A tyrosine on one helix of the target, a response regulator from Spirosoma, stood out at the binding site: the starting design packed against it and also reached it with a hydrogen bond. That design was a helical minibinder of 90 residues, and the target sequence may cover only one domain of the protein.

Target: MDDFNPPPATNRRTIQRTRILLIDDNPDQCDIIQTVLHDCMPEVDLSIASTGESAFNQLRHCLDAKQVLPRLILLDLYLPLAEDGFRIIEQAKSSDSPYRLVPITLLSQSVRQPDVQRGYDLGANSYIAKPTSYAQWLLYMESLRDYWWHTVTPPPG

Starting design: MSEEYEEIKKKAEEIYEKLEKEFEKLREESEGFDEEKWEQFKKIFRYAFDHNMKQYREVFEDGPDDVDEYLILYFLTLFIQFYTIELLLQ

Modelled complex:
Amino acid sequence: MDDFNPPPATNRRTIQRTRILLIDDNPDQCDIIQTVLHDCMPEVDLSIASTGESAFNQLRHCLDAKQVLPRLILLDLYLPLAEDGFRIIEQAKSSDSPYRLVPITLLSQSVRQPDVQRGYDLGANSYIAKPTSYAQWLLYMESLRDYWWHTVTPPPG
Amino acid sequence: MSEEYEEIKKKAEEIYEKLEKEFEKLREESEGFDEEKWEQFKKIFRYAFDHNMKQYREVFEDGPDDVDEYLILYFLTLFIQFYTIELLLQ
């Protein structure tokens, strides 16, 4: 970590807003996550898609408009079936996909080992138990904030 | 180029091993901790680490100019899952 020299963050005026894409068909969960991000990372744009089709339409629009892709995809495995979530991973991470480098964090209330293994086999980058409270969501998002925002600060030597 | 990637990979391995040892220590202090489930998740976490390092190699060689932000998120996702999985192993 200490030998890792990311490009420095530019001054605040020139930094484009970072976007996270949440793929989740539960509006109450989306509201919680949006509130948490507003409270701890108000500079992050949260985009929400309730289906794979909507998610890929938004991703395609980013490419067509030459906008920066989301830096992270939060994907609820059940949309409403687990197979729906797995299909999204498979499509996003295929060798021909322009989105294959975007990290995917898979969210599930189930930690069944076959589901976890399959998510990773298809290309998910992490698998977390879906939080059940605002406080647990805040912990996840503060960790993301602390590693992202605070570790990319020094200019190149 | 491959030497630079290998150095980063070595550092990532060291960080991963440190986290695994810290989590093992916390596990030993927890009552009811299921050692069989922990061994299963260690296999899965190692598998995930290897897949993330493969994706990182592609980002390093072919990625956009802001590749370091993707690298931070790759490692962040690995680190966060250690913290979140502890509650699920009990």

Every complex described here was modeled, so the outcomes are predictions rather than measurements.

The tyrosine was the target's Tyr120, and the binder's second helix lay across it and the nearby Gln113, Val116 and Gln117. The third helix covered a largely hydrophobic surface formed by the target's Ile128, Tyr140, Leu144, Tyr147 and Trp148. Each step edited the template, meaning the best design up to that point.

Step 1, D66Y/Q81T, was predicted to be harmless but no improvement, so the template stayed. The binder's Asp66, in a loop, had formed a salt bridge with the target's Arg71, whereas tyrosine only packed against it. On the third helix, Gln81 had hydrogen-bonded to the target's Tyr120 and the backbone of Tyr127, which the shorter threonine hardly reached. The binder shifted, and those polar contacts appeared to be either dispensable or compensated for.

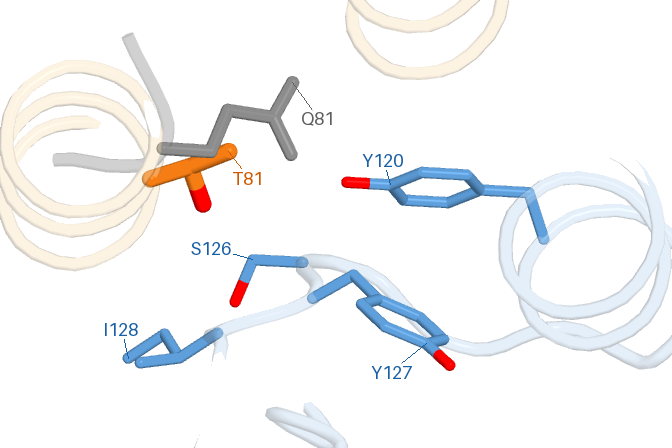
Q81T is shown with the old side chain in gray, the new one in orange, and the target's Tyr120, Ser126, Tyr127 and Ile128 in blue. Each close-up shows one of several predicted models, with close polar atoms joined by dashes; the text follows the consensus of the predictions, so the two can differ.

Step 2 tried E69T/F79W, both on the third helix, and the prediction was again neutral. Threonine gave up the salt bridge between the binder's Glu69 and the target's Arg71. Phe79 of the binder had rested on the target's Tyr147, and the larger tryptophan extended to Tyr140 and Ser143 as the binder moved. Broader packing may have offset the lost charge pair, or neither may have mattered much. The edits were not kept.

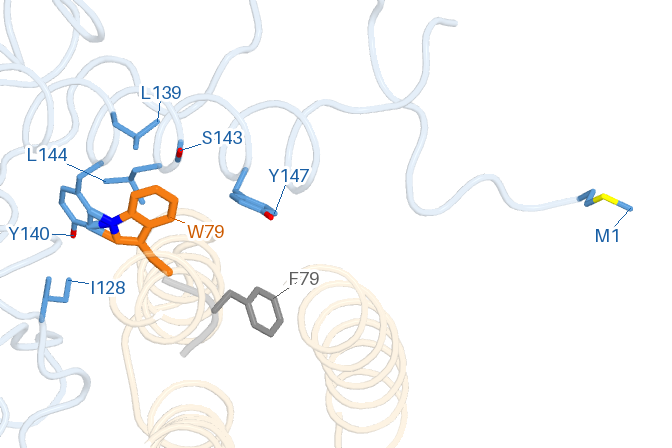
F79W is shown among target residues including Tyr140, Ser143, Leu144 and Tyr147.

L76F/L88M, in step 3, made no appreciable difference to predicted binding and was also set aside. On the third helix, Phe76 packed against the target's Leu144 and Tyr147 as leucine had, adding a hydrogen bond from its backbone to Tyr147. The binder's Met88 likewise retained the contacts with the target's Val111 and Ala129. Both positions seemed able to accept another sizeable hydrophobic side chain.

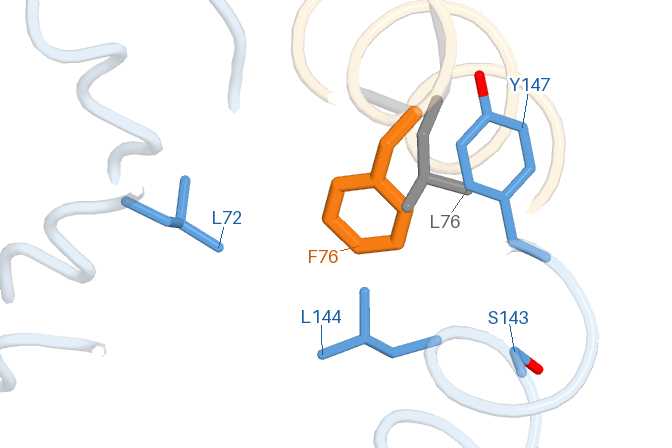
L76F appears with the target's Leu72, Ser143, Leu144 and Tyr147.

Step 4 introduced H51N/Y83I, which was predicted to be helpful. His51, on the second helix, had only grazed the target's Tyr120, but asparagine hydrogen-bonded to that residue's backbone. Tyr83, on the third helix, had lacked a stable contact, while isoleucine packed against the target's Tyr140 and Ser143. As the binder shifted, its Ile80 gained the target's Ser126 and its Tyr47 lost a hydrogen bond to the target's Asp121. A compact amide suits exposed backbone and an aliphatic side chain suits an aromatic neighbor, so either edit could have contributed. Both entered the template.

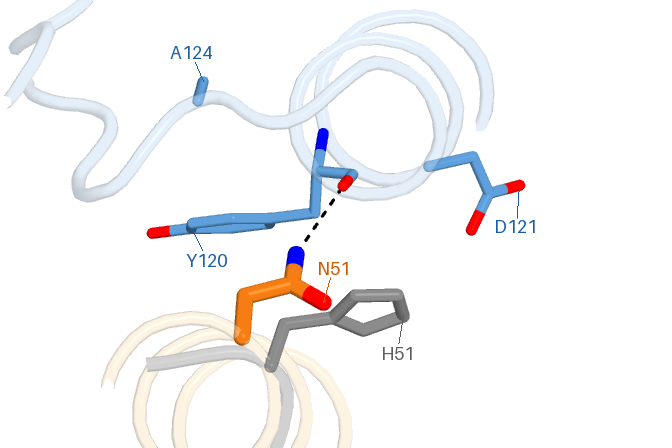
H51N is drawn beside the target's Tyr120, Asp121 and Ala124.

For A48S/T84S, step 5, the predicted effect was strongly helpful. Ala48, on the second helix, had simply packed against the target's Tyr120. Serine kept that contact and added hydrogen bonds to the target's Tyr120 and the backbone of Asn125, with little extra bulk. On the third helix, Ser84 lay against the target's Ile128 just as threonine had. The binder's Gln40 also gained a hydrogen bond to the backbone of the target's Val111, and its Leu87 reached the target's Leu139. The new hydroxyl at position 48 was a plausible explanation, but neither edit was tested alone. Both were carried forward.

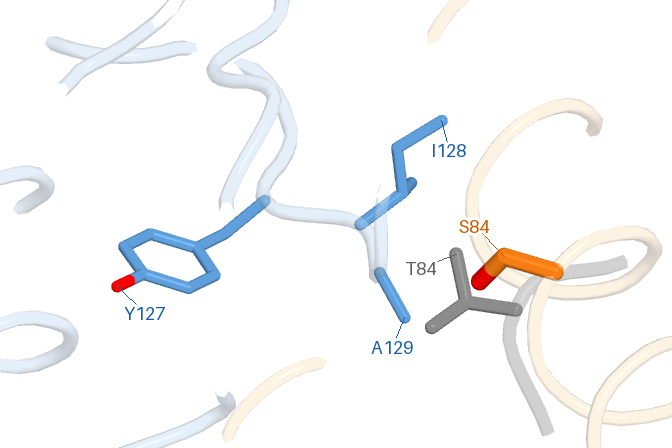
T84S is shown with the target's Tyr127, Ile128 and Ala129.

Step 6, Y47K/N51S, was predicted to be very harmful and was discarded. In the template, the binder's Tyr47 had covered the target's Val116, Gln117 and Tyr120 and hydrogen-bonded to Gln117. The binder's Asn51 had bonded to the target's backbone at Tyr120 and Ala124. The edited binder could not be placed reliably, so its contacts were unknown. Lysine lacks a broad ring and serine is shorter than asparagine, and either difference might have loosened the second helix's hold.

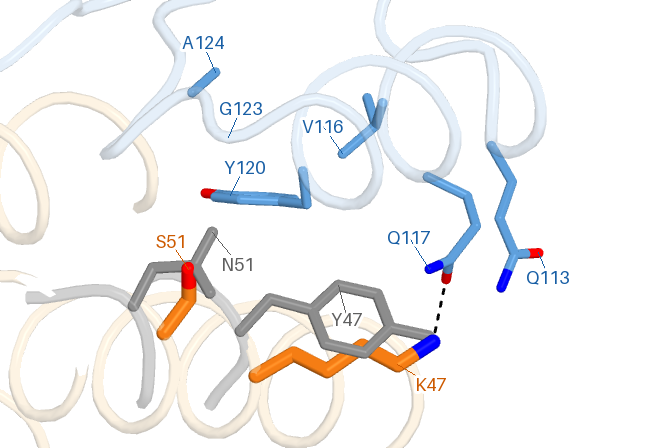
Y47K/N51S is shown with the target's Gln113, Val116, Gln117, Tyr120, Gly123 and Ala124.

Step 7 made the edits I15V/Y70I, and the prediction was strongly harmful, leaving the template unchanged. Ile15, on the first helix, had touched the target's Phe4, but the smaller valine found no lasting partner. Tyr70, on the third helix, had packed against the target's Leu101, which isoleucine only brushed. The binder moved, its Lys18 leaving the target's Asp3 and its Glu58 leaving Leu101. Reduced packing in these two separate regions probably accounted for the result.

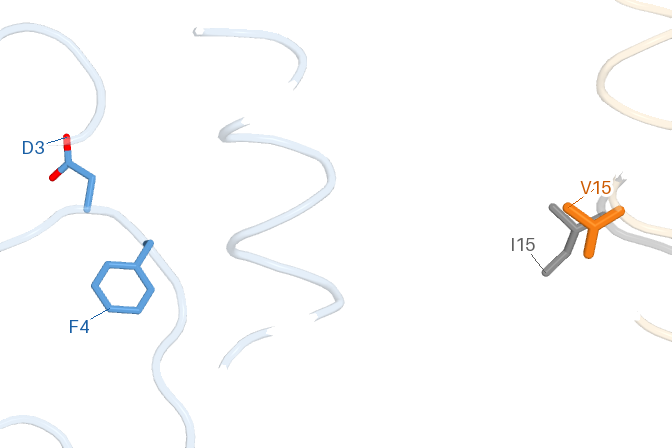
The binder's I15V edit appears near the target's Asp3 and Phe4.

With Y47R/E69K in step 8, the modeled effect was very harmful too, and the pair was dropped. No dependable arrangement of the complex emerged. Arginine removed the binder's aromatic ring from the target's Val116, Gln117 and Tyr120, while lysine put a positive charge where glutamate had paired with the target's Arg71. Lost packing and charge repulsion were both credible causes. Both basic replacements for the binder's Tyr47 had now fared badly, though each came with another edit.

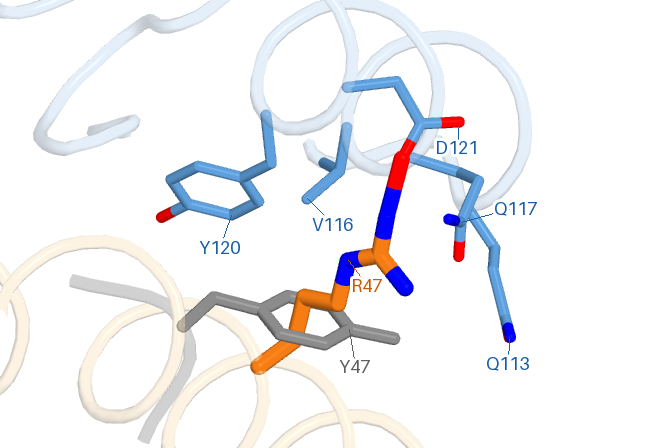
Y47R is drawn with the target's Gln113, Val116, Gln117, Tyr120 and Asp121.

I15L/T77N followed in step 9 and was rejected as highly harmful to predicted binding. Like valine, leucine at binder position 15 lost the target's Phe4, suggesting that this contact depended on shape as well as size. Thr77, on the third helix, had packed against the target's Asn125. Asparagine kept that contact and added hydrogen bonds to the target's Thr105 and Ser126. However, the binder's Gln40 and Ser48 lost their hydrogen bonds to the target's Gln113 and Tyr120, respectively. Burying an amide strips it of water, and the new bonds may not have repaid that cost.

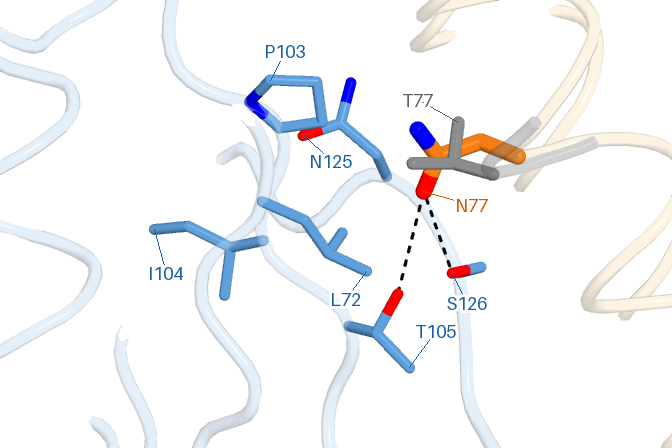
T77N is shown among target residues including Pro103, Thr105, Asn125 and Ser126.

In step 10, S48W/F75Y was predicted to be severely harmful and was not adopted. Tryptophan spread over the target's Tyr120 and the stretch from Ala124 to Tyr127, but made neither of serine's hydrogen bonds. The binder shifted, so that its Gln40 lost its bonds to the target's Val111 and Gln113 and its Ile44 left the target's Val116. Position 75, on the third helix, stayed marginal, skimming the target's Tyr147 instead of Phe4. Most likely tryptophan was too bulky for a place where alanine and serine had fitted.

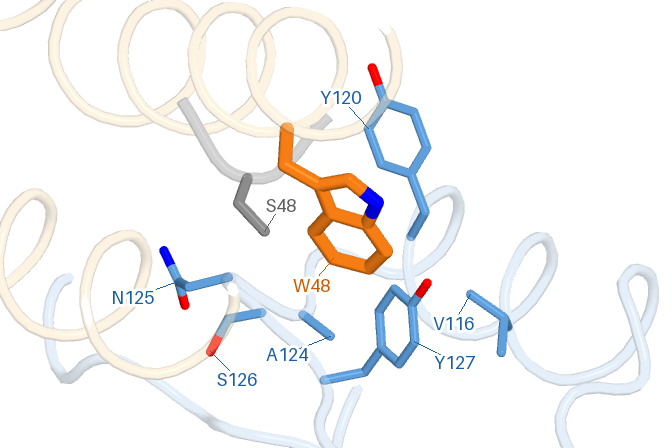
S48W appears with the target's Val116, Tyr120, Ala124, Asn125, Ser126 and Tyr127.

Step 11 tested I72V/L88A, which came out as very harmful in the prediction, so the template stood. Both edits shortened side chains on the third helix. The binder's Ile72 had packed against the target's Val152, whereas valine made only glancing contact there and with Tyr147 and Trp148. The binder's Leu88 had reached the target's Ala129, and alanine held no steady contact. The second helix also exchanged several contacts as the binder moved. Since methionine had been tolerated at position 88, hydrophobic reach may have been what was missing at one or both sites.

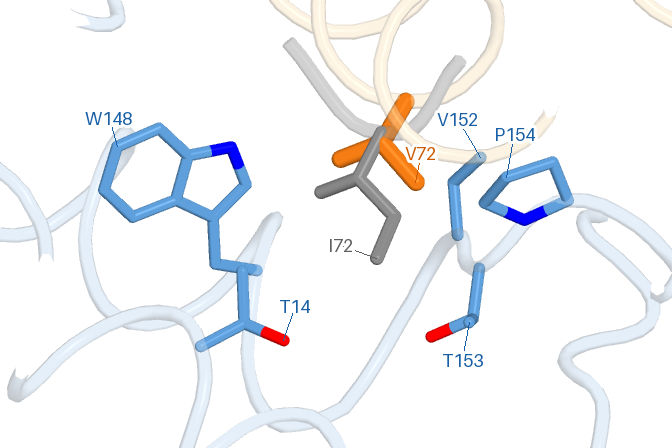
The binder's I72V edit is drawn with target residues including Trp148, Val152 and Pro154.

Step 12 was the single edit R27K, predicted to be harmful and not retained. Neither arginine nor lysine made a stable target contact from this position on the first helix. The binder nevertheless shifted, and its Lys18, Gln40 and Ser48 each lost an interaction. The contacts at the edited position did not explain the outcome.

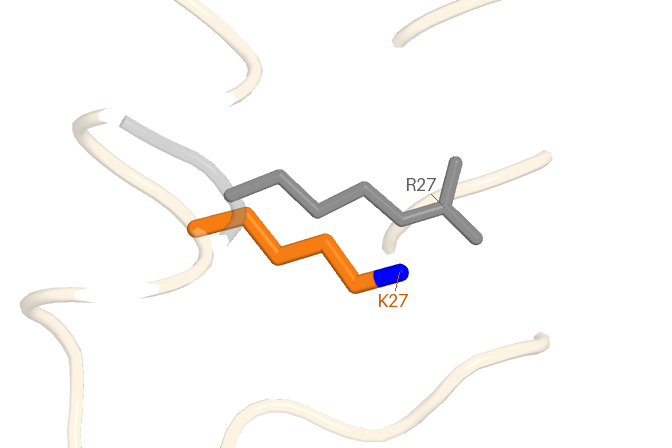
R27K is shown with no target residue close enough to be drawn.

The prediction for step 13, I44Y/I80E, was strongly harmful, and the template was kept. On the second helix, tyrosine preserved Ile44's packing against the target's Val116 and Tyr120 and added Gln113, although the binder's Gln40 lost its hydrogen bonds. On the third helix, Ile80 had sat among the target's Ile128, Tyr140 and Leu144. Glutamate left Ile128 and hydrogen-bonded to the target's Thr105, Ser126 and Tyr140. Burying a charge in this largely hydrophobic patch probably cost more than the bonds returned, but the tyrosine could have shared the blame.

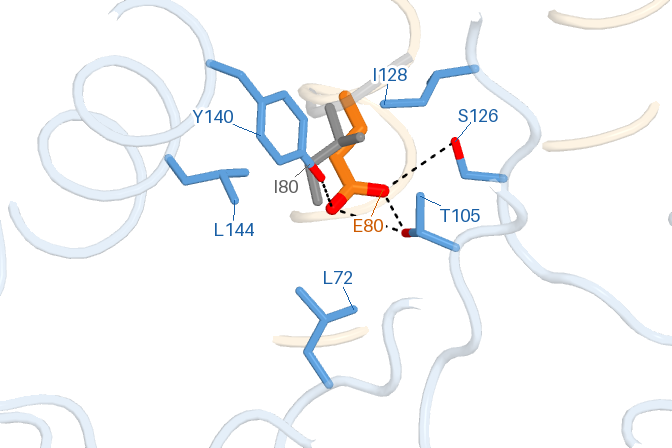
I80E is shown with the target's Leu72, Thr105, Ser126, Ile128, Tyr140 and Leu144.

Step 14, E69V/F75A, was expected from its model to be very harmful and was abandoned. The binder's Glu69 had paired with the target's Arg71, and its Phe75 had lightly touched the target's Phe4. After the edits, the binder had no reliable placement. The same salt bridge had been lost without a net penalty in step 2, so its absence seemed an incomplete explanation. Valine's poor fit to helices, or a structural role for the phenylalanine ring, might have contributed.

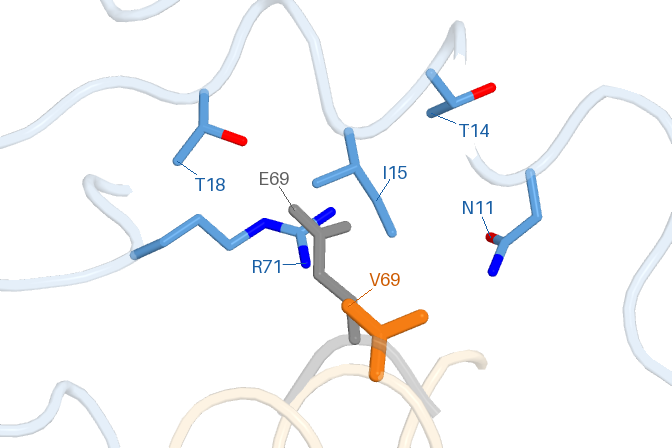
E69V appears with the target's Asn11, Thr14, Ile15, Thr18 and Arg71.

I44M, made alone in step 15, was predicted to be helpful and joined the template. The binder's Ile44 had packed against the target's Val116 and Tyr120, while methionine packed against Val116 and Tyr127. Its longer, unbranched side chain presumably fitted that space better. Elsewhere, the binder's Asp68 bonded to the backbone of the target's Thr10, its Ile72 backbone bonded to the target's Tyr147, and its Thr77 met the target's Pro103. The hydrogen bond from the binder's Ser48 to the target's Tyr120 disappeared, suggesting that it was not essential.

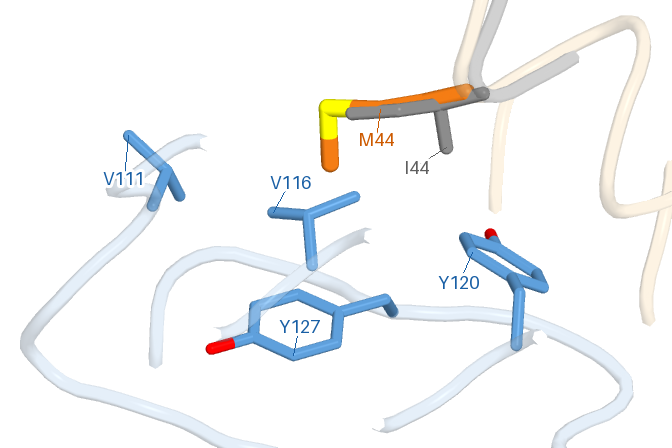
I44M is drawn with the target's Val111, Val116, Tyr120 and Tyr127.

The best design overall carried I44M/A48S/H51N/Y83I/T84S. It was predicted to bind far better than the starting design, and its interface was modeled with confidence.

Final design: MSEEYEEIKKKAEEIYEKLEKEFEKLREESEGFDEEKWEQFKKMFRYSFDNNMKQYREVFEDGPDDVDEYLILYFLTLFIQFISIELLLQ

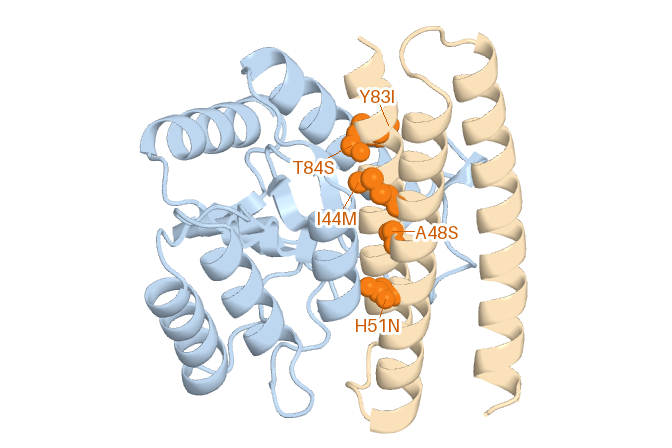
The whole final complex is shown with the target in pale blue, the binder in pale orange, and the side chains that differ from the start as orange spheres.

Around the target's Tyr120, the predictions favored a second helix that combined packing with hydrogen bonds to the target's backbone. That meant methionine at binder position 44, the only gain traced to a single edit, along with an aromatic tyrosine at 47, a small serine at 48 and asparagine at 51. On the third helix, they favored hydrophobic side chains at 72, 76, 79, 80, 83 and 88, facing the target's Ile128, Ala129 and the helix bearing Tyr140 and Tyr147, with serine at binder position 84. Around these, the favored binder kept Ile15 against the target's N-terminal segment, Tyr70 on the target's Leu101 and Glu69 by the target's Arg71, although threonine was tolerated at 69.

The predictions disfavored designs with a basic residue at binder position 47, a bulky one at 48, lysine or valine at 69, asparagine at 77, a charge at 80, or reduced packing at 15, 70, 72 and 88, though all of these warnings came from paired edits. Lysine at 27 was disfavored by itself, for no evident reason. Extra hydrogen bonds accompanied predicted gains when compact side chains reached the target's backbone near Tyr120, but not when polar groups were introduced beside the target's Thr105 and Ser126.